Mutating a minibinder against UPF0250 protein MB2181_01435

The target is UPF0250 protein MB2181_01435 from Nitrosomonadales.

Target sequence: MAIDPSETLIEFPCEFPIKVIGIVSEQYTDNIVRIIQKHAPNFSTDFLDMKESNQGTYISLTCNIYVTSKVQLDNLYKDLSSYPETKFVL

Starting binder: QSERARRELADALRAFLVLIRADRGEGPGEAEREEALRRVAASNPLFKRYLEDAVEQFLSGSEEEREFVRELVAAQ

All the structures and changes in binding described here come from computation, not from measurement.

Step 1 mutates Gln57 to Leu in the binder's third helix, and the design ranks worse than the starting baseline. Gln57 lies against the target's Lys87 and Phe88, whereas the leucine version cannot be placed on the target with confidence. The site may prefer a long side chain with a polar end, but without a reliable structure that is only a guess.

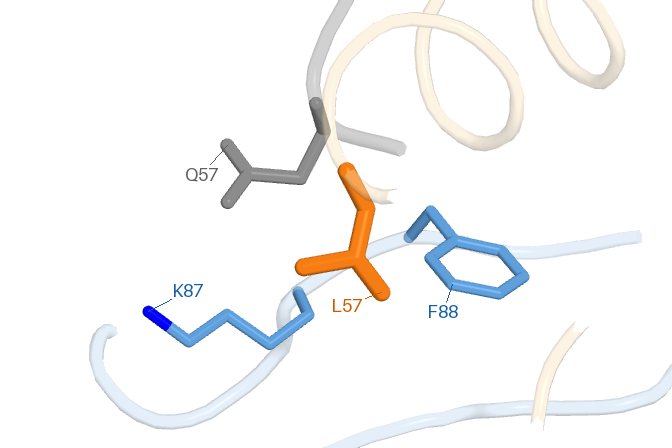
Gln57 to Leu beside target Lys87 and Phe88, with the old side chain gray, the new one orange and target residues blue. In every panel, a dashed line is a polar contact in that particular model; only those that persist from model to model count as bonds in the text.

Step 2 changes Ser62 to Glu in the loop before the binder's fourth helix, and the ranking is about the same. Serine hydrogen bonds to the target's Tyr58, while glutamate only grazes that ring. The bond seems to be dispensable, and the baseline keeps Ser62.

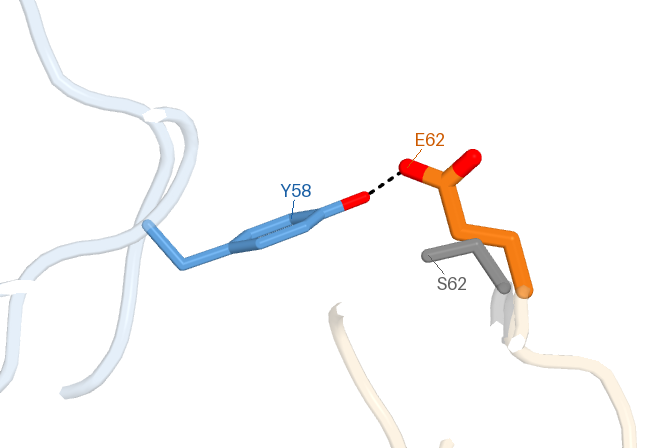
Ser62 to Glu, shown with target Tyr58.

In step 3, Gln57 to Arg leaves predicted affinity essentially unchanged. Arginine keeps the contact with target Phe88 and hydrogen bonds to the backbone of target Ser81 and Lys87. Elsewhere, binder Phe16 reaches target Phe88, but other contacts fade, including binder Phe47 with target Tyr77. A long polar residue appears acceptable here, though the new bonds bring no net gain, so Gln57 stays.

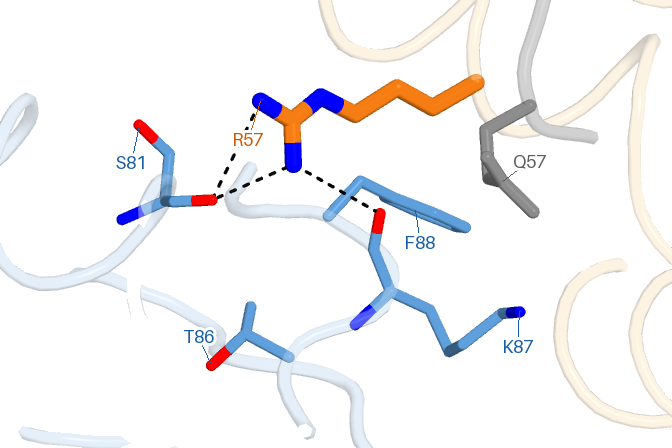
Gln57 to Arg among target Ser81, Thr86, Lys87 and Phe88.

Step 4, Pro45 to Ile near the beginning of the binder's third helix, ranks lower. Proline rests against the target's Pro5, while isoleucine merely brushes Pro5 and Ser6. Binder Leu46 picks up target Leu73, without rescuing the result. Proline often suits the first turn of a helix, so the cost may involve local shape as well as contact.

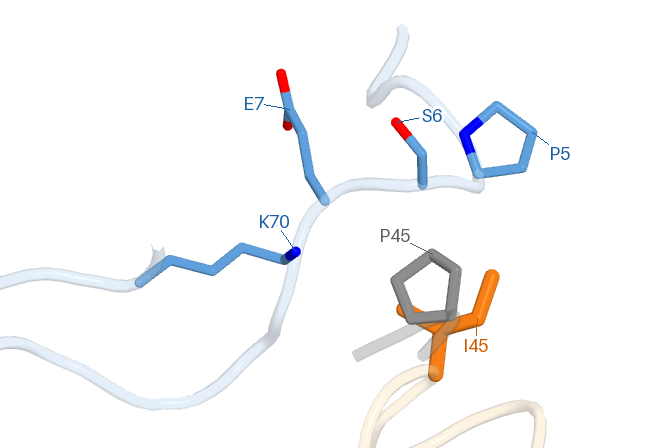
Pro45 to Ile near target Pro5, Ser6, Glu7 and Lys70.

With Ala5 to Lys in the binder's first helix, step 5, predicted affinity falls. Alanine sits against the target's Phe16. Lysine lies against target Pro17 instead, and the whole binder shifts its position. A long, charged side chain probably cannot fit where the methyl group does.

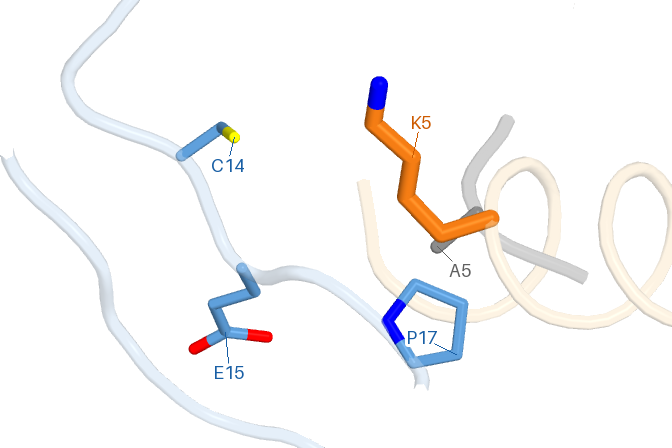
Ala5 to Lys with target Cys14, Glu15 and Pro17, the old binder overlaid on the new pose.

Step 6 shortens Glu8 to Asp, also in the first helix, and ranks about level with the baseline. Glutamate touches the target's Ile10, while aspartate makes no consistent contact. The binder's Pro45 and Phe47 also lose touch with target Pro5 and Tyr77, respectively. Since the ranking holds, the glutamate is probably contributing little. The mutation is not kept.

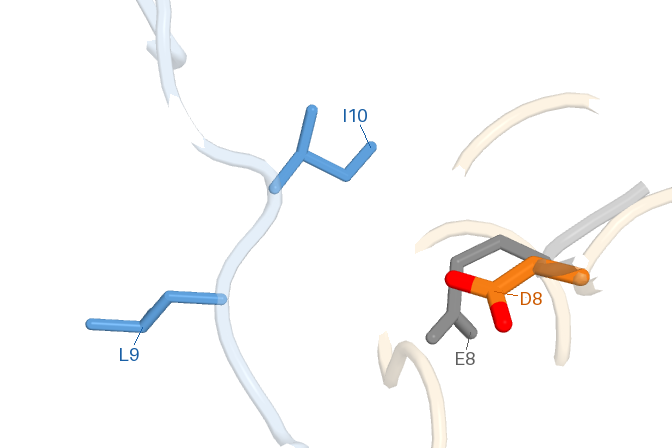
Glu8 to Asp next to target Leu9 and Ile10.

Step 7 takes the binder's Phe16 to Tyr, further along that helix, and the design ranks worse. Phenylalanine meets the target's terminal Leu90, but tyrosine only skims Leu90 and Phe88. The added hydroxyl may be hard to accommodate on this greasy patch, where it would give up water without finding a partner.

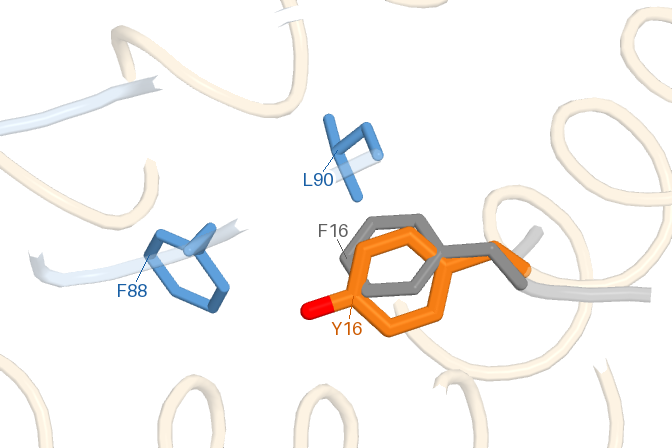
Binder Phe16 to Tyr facing target Phe88 and Leu90.

Step 8 mutates the binder's Leu9 to Asp, in the first helix, and predicted affinity rises. Both side chains lie against Pro17 on a target strand, so the contacts do not explain the gain. The spot may simply be exposed enough to suit a small charged residue better than a hydrophobic one. The design with Asp9 becomes the baseline.

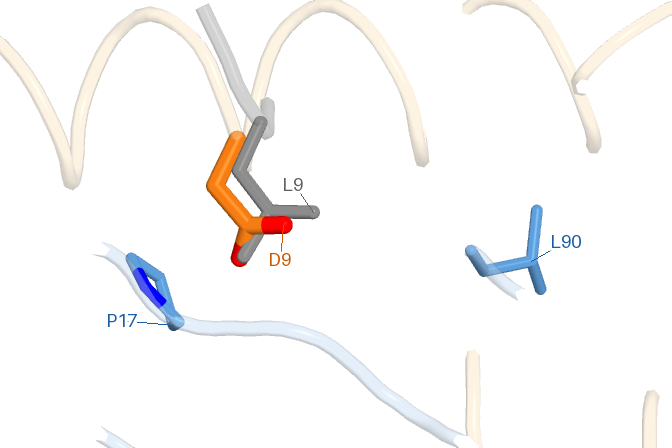
Binder Leu9 to Asp, shown with target Pro17 and Leu90.

Step 9, Tyr50 to Arg in the binder's third helix, ranks far lower than this new baseline. The tyrosine ring lies along Tyr77 and Ser81 of a target helix, and arginine retains only a faint touch on Ser81. Binder Phe58 and Glu65 gain contact with target Phe88, while binder Ala5, Ser43 and Phe47 lose their respective contacts with target Phe16, Thr8 and Ile10. A flexible, charged chain seems a poor substitute for the flat aromatic surface.

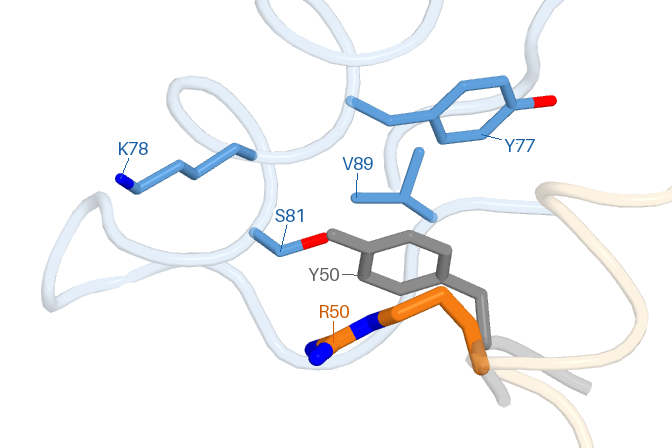
Tyr50 to Arg against target Tyr77, Lys78, Ser81 and Val89.

In step 10, Gln57 to Asn makes predicted affinity fall sharply. Asparagine still touches target Phe88 and adds a hydrogen bond to the backbone of target Lys87. However, the binder's Ala5, Ser43 and Gln76 lose their contacts with target Phe16, Thr8 and Lys19. Arginine bonds to the same backbone without penalty, so perhaps the shorter side chain gets there only by disturbing the fit elsewhere.

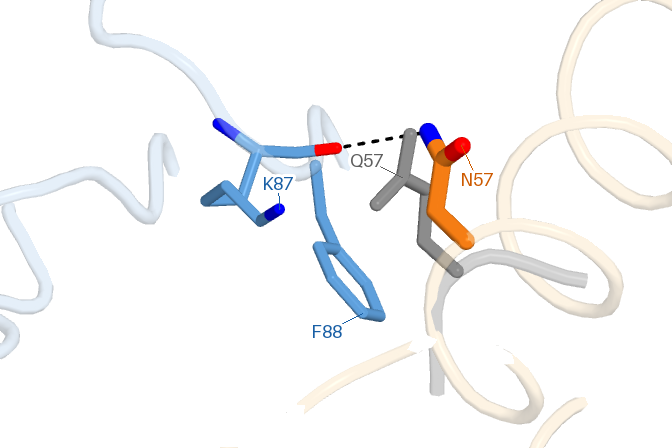
Gln57 to Asn beside target Lys87 and Phe88.

Step 11 changes Arg38 to Gln in the binder's second helix, with no real movement in the ranking. Neither residue engages the target consistently, which fits a surface position where the charge matters little. The baseline keeps Arg38.

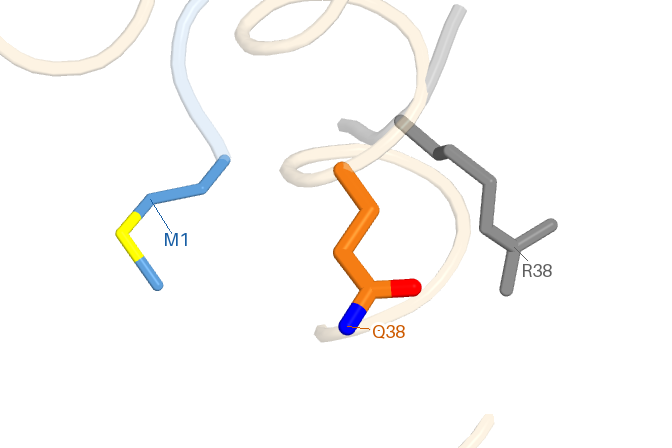
Arg38 to Gln, shown with target Met1.

Step 12 mutates Glu8 to Tyr, and the design ranks far better. In the baseline, glutamate only brushes the target's Leu9 and Ile10. Tyrosine sets its ring against target Phe16 and hydrogen bonds to target Tyr77. Nearby, binder Arg4 gains contact with target Glu7, including a bond to its backbone. Binder Ser43 now bonds to the backbone of target Thr8 instead of using its own backbone, and binder Leu13 loses target Leu90. The likely gain is a ring that covers hydrophobic surface while giving its hydroxyl a partner, something neither acidic residue offers. Tyr8 joins Asp9 in the baseline.

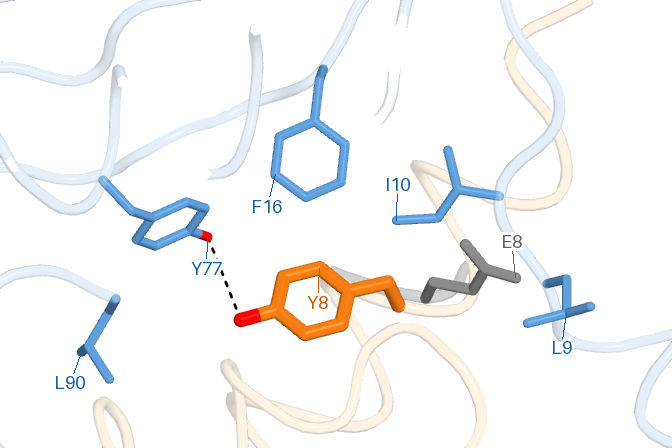
Glu8 to Tyr among target Leu9, Ile10, Phe16, Tyr77 and Leu90.

Predicted affinity falls in step 13, Ser43 to Val at the end of the binder's second helix. Serine touches target Ile10 and hydrogen bonds to the backbone of target Thr8. Valine contacts target Leu9 and Ile10 but has no hydroxyl to make that bond. Binder Arg4 also loses its bonds to the backbone of target Glu7 and Leu9. This stretch near the target's N-terminus seems to need polar partners for its exposed backbone.

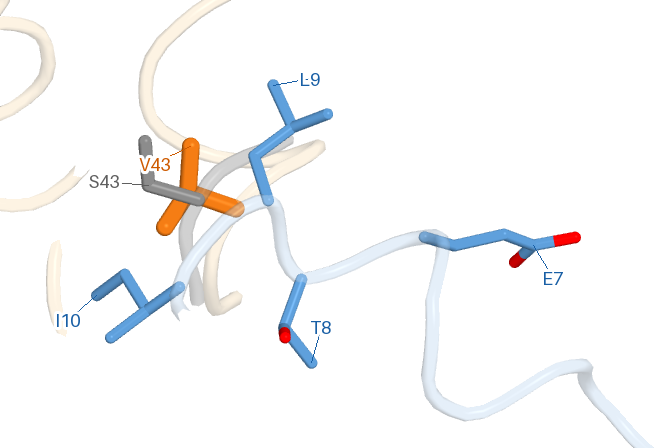
Ser43 to Val along target Glu7, Thr8, Leu9 and Ile10.

Step 14 repeats Gln57 to Asn, now with Tyr8 present, and it ranks worse. As before, asparagine keeps target Phe88 and bonds to the backbone of target Lys87, and this time binder Arg4 loses its hold on target Glu7 and Leu9. A loss on both backgrounds strengthens the inference that length matters at position 57.

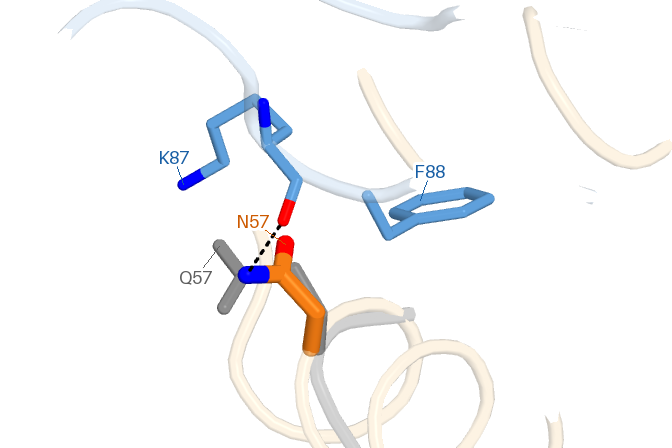
Gln57 to Asn in the Tyr8 design, with target Lys87 and Phe88.

Step 15, Phe47 to Gln in the binder's third helix, ranks much lower. Phenylalanine nestles in a hydrophobic pocket formed by the target's Ile10, Phe16, Leu73 and Tyr77. Glutamine reaches only Tyr77, to which it hydrogen bonds. Binder Tyr8 picks up target Ile10, and the same Arg4 contacts disappear. A polar amide presumably leaves the pocket poorly filled, and its hydrogen bond does not compensate.

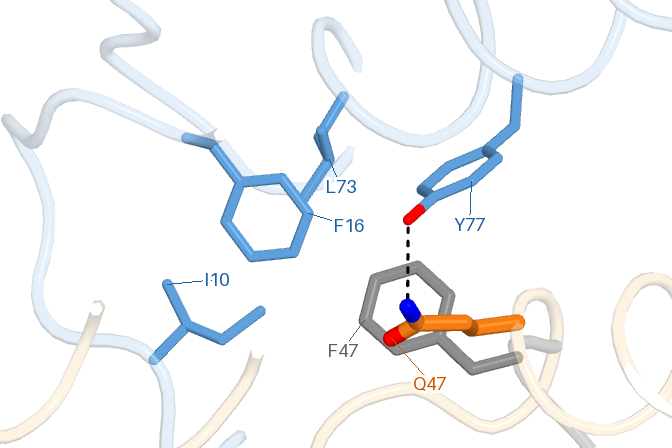
Phe47 to Gln within target Ile10, Phe16, Leu73 and Tyr77.

For step 16, Ala54 to Met in the same helix, predicted affinity drops steeply. Both residues contact the target's Phe88 and Leu90. Binder Phe16 and Phe58 also gain target Phe88, while Arg4 again lets go of target Glu7 and Leu9. The local contacts show no obvious fault, but alanine is already within reach of the target strand, so methionine may crowd a tight space.

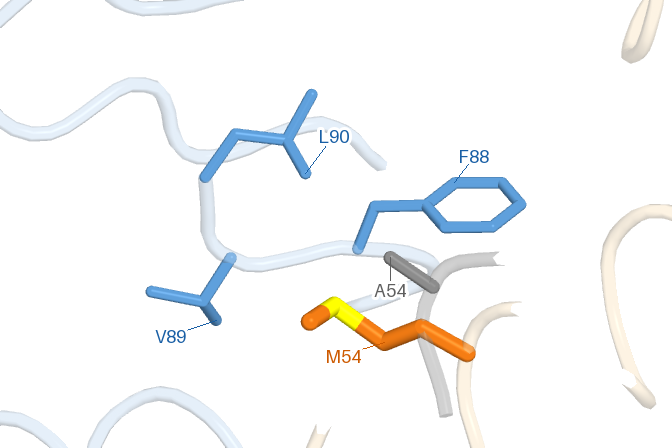
Ala54 to Met facing target Phe88, Val89 and Leu90.

Step 17 changes Ala12 to Val in the binder's first helix and ranks lower. Alanine has no regular contact with the target, and valine just grazes target Leu90. Binder Ala5 gains target Cys14, but Arg4 loses target Glu7, and binder Asp9 loses the salt bridge it makes with target Lys19 in the current baseline. Valine branches close to the backbone and suits helices less well, so it may unsettle this one.

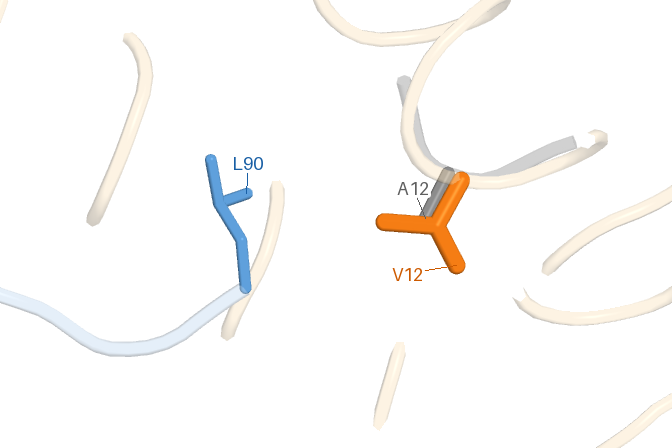
Ala12 to Val near target Leu90.

In step 18, Phe47 to Met ranks worse. Of the pocket lined by target Ile10, Phe16, Leu73 and Tyr77, methionine touches only Tyr77. Binder Ser2, Ala5 and Tyr8 find new contacts, and Arg4 once more loses target Glu7 and Leu9, although that loss recurs too often to explain any one result. The penalty is smaller than with glutamine, suggesting that hydrophobicity helps but the pocket also needs the shape of a ring.

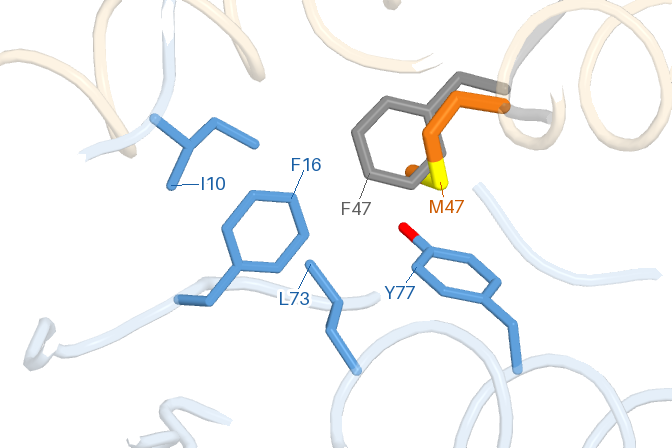
Phe47 to Met within target Ile10, Phe16, Leu73 and Tyr77.

The best design overall carries Leu9 to Asp and Glu8 to Tyr. It ranks far higher than the starting binder, and its interface is predicted with confidence.

Final binder: QSERARRYDADALRAFLVLIRADRGEGPGEAEREEALRRVAASNPLFKRYLEDAVEQFLSGSEEEREFVRELVAAQ

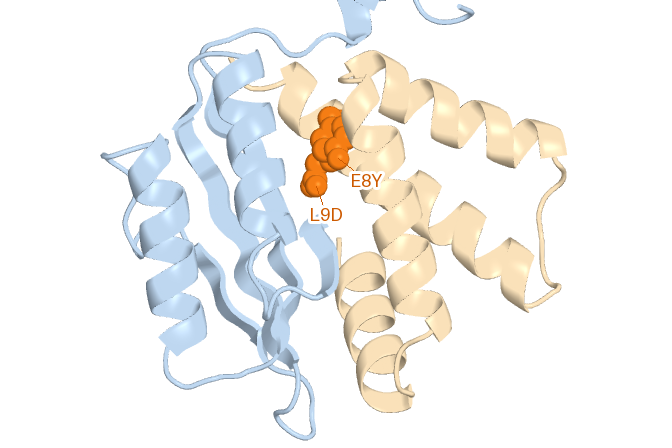
The final complex, with the target pale blue, the binder pale orange and the side chains changed from the start as orange spheres.

For this target, the predictions favor aromatic side chains around its Phe16 and Tyr77. On the binder, that means Phe47 in the pocket, Tyr50 along the target helix, and Tyr8 supplying both a ring and a hydrogen bond. Binder Phe16 does better against target Leu90 without a hydroxyl. In the final model, the binder's fourth helix also covers the target's strands, with Phe68 lying across target Tyr58 and its neighbors, Glu64 bonding around target Ser53 to Thr57, and Glu65 pairing with target Lys87. No step tests those three binder residues.

Around that core, the predictions favor alanine at binder positions 5, 12 and 54, proline at 45, a serine at 43 to meet the target's backbone, aspartate over leucine at 9, and a long polar residue such as Gln or Arg at 57. Positions 38 and 62 tolerate the substitutions tried. They disfavor adding bulk at those alanines, shortening residue 57, and trading interface rings for flexible side chains, even when the replacement offers a new hydrogen bond.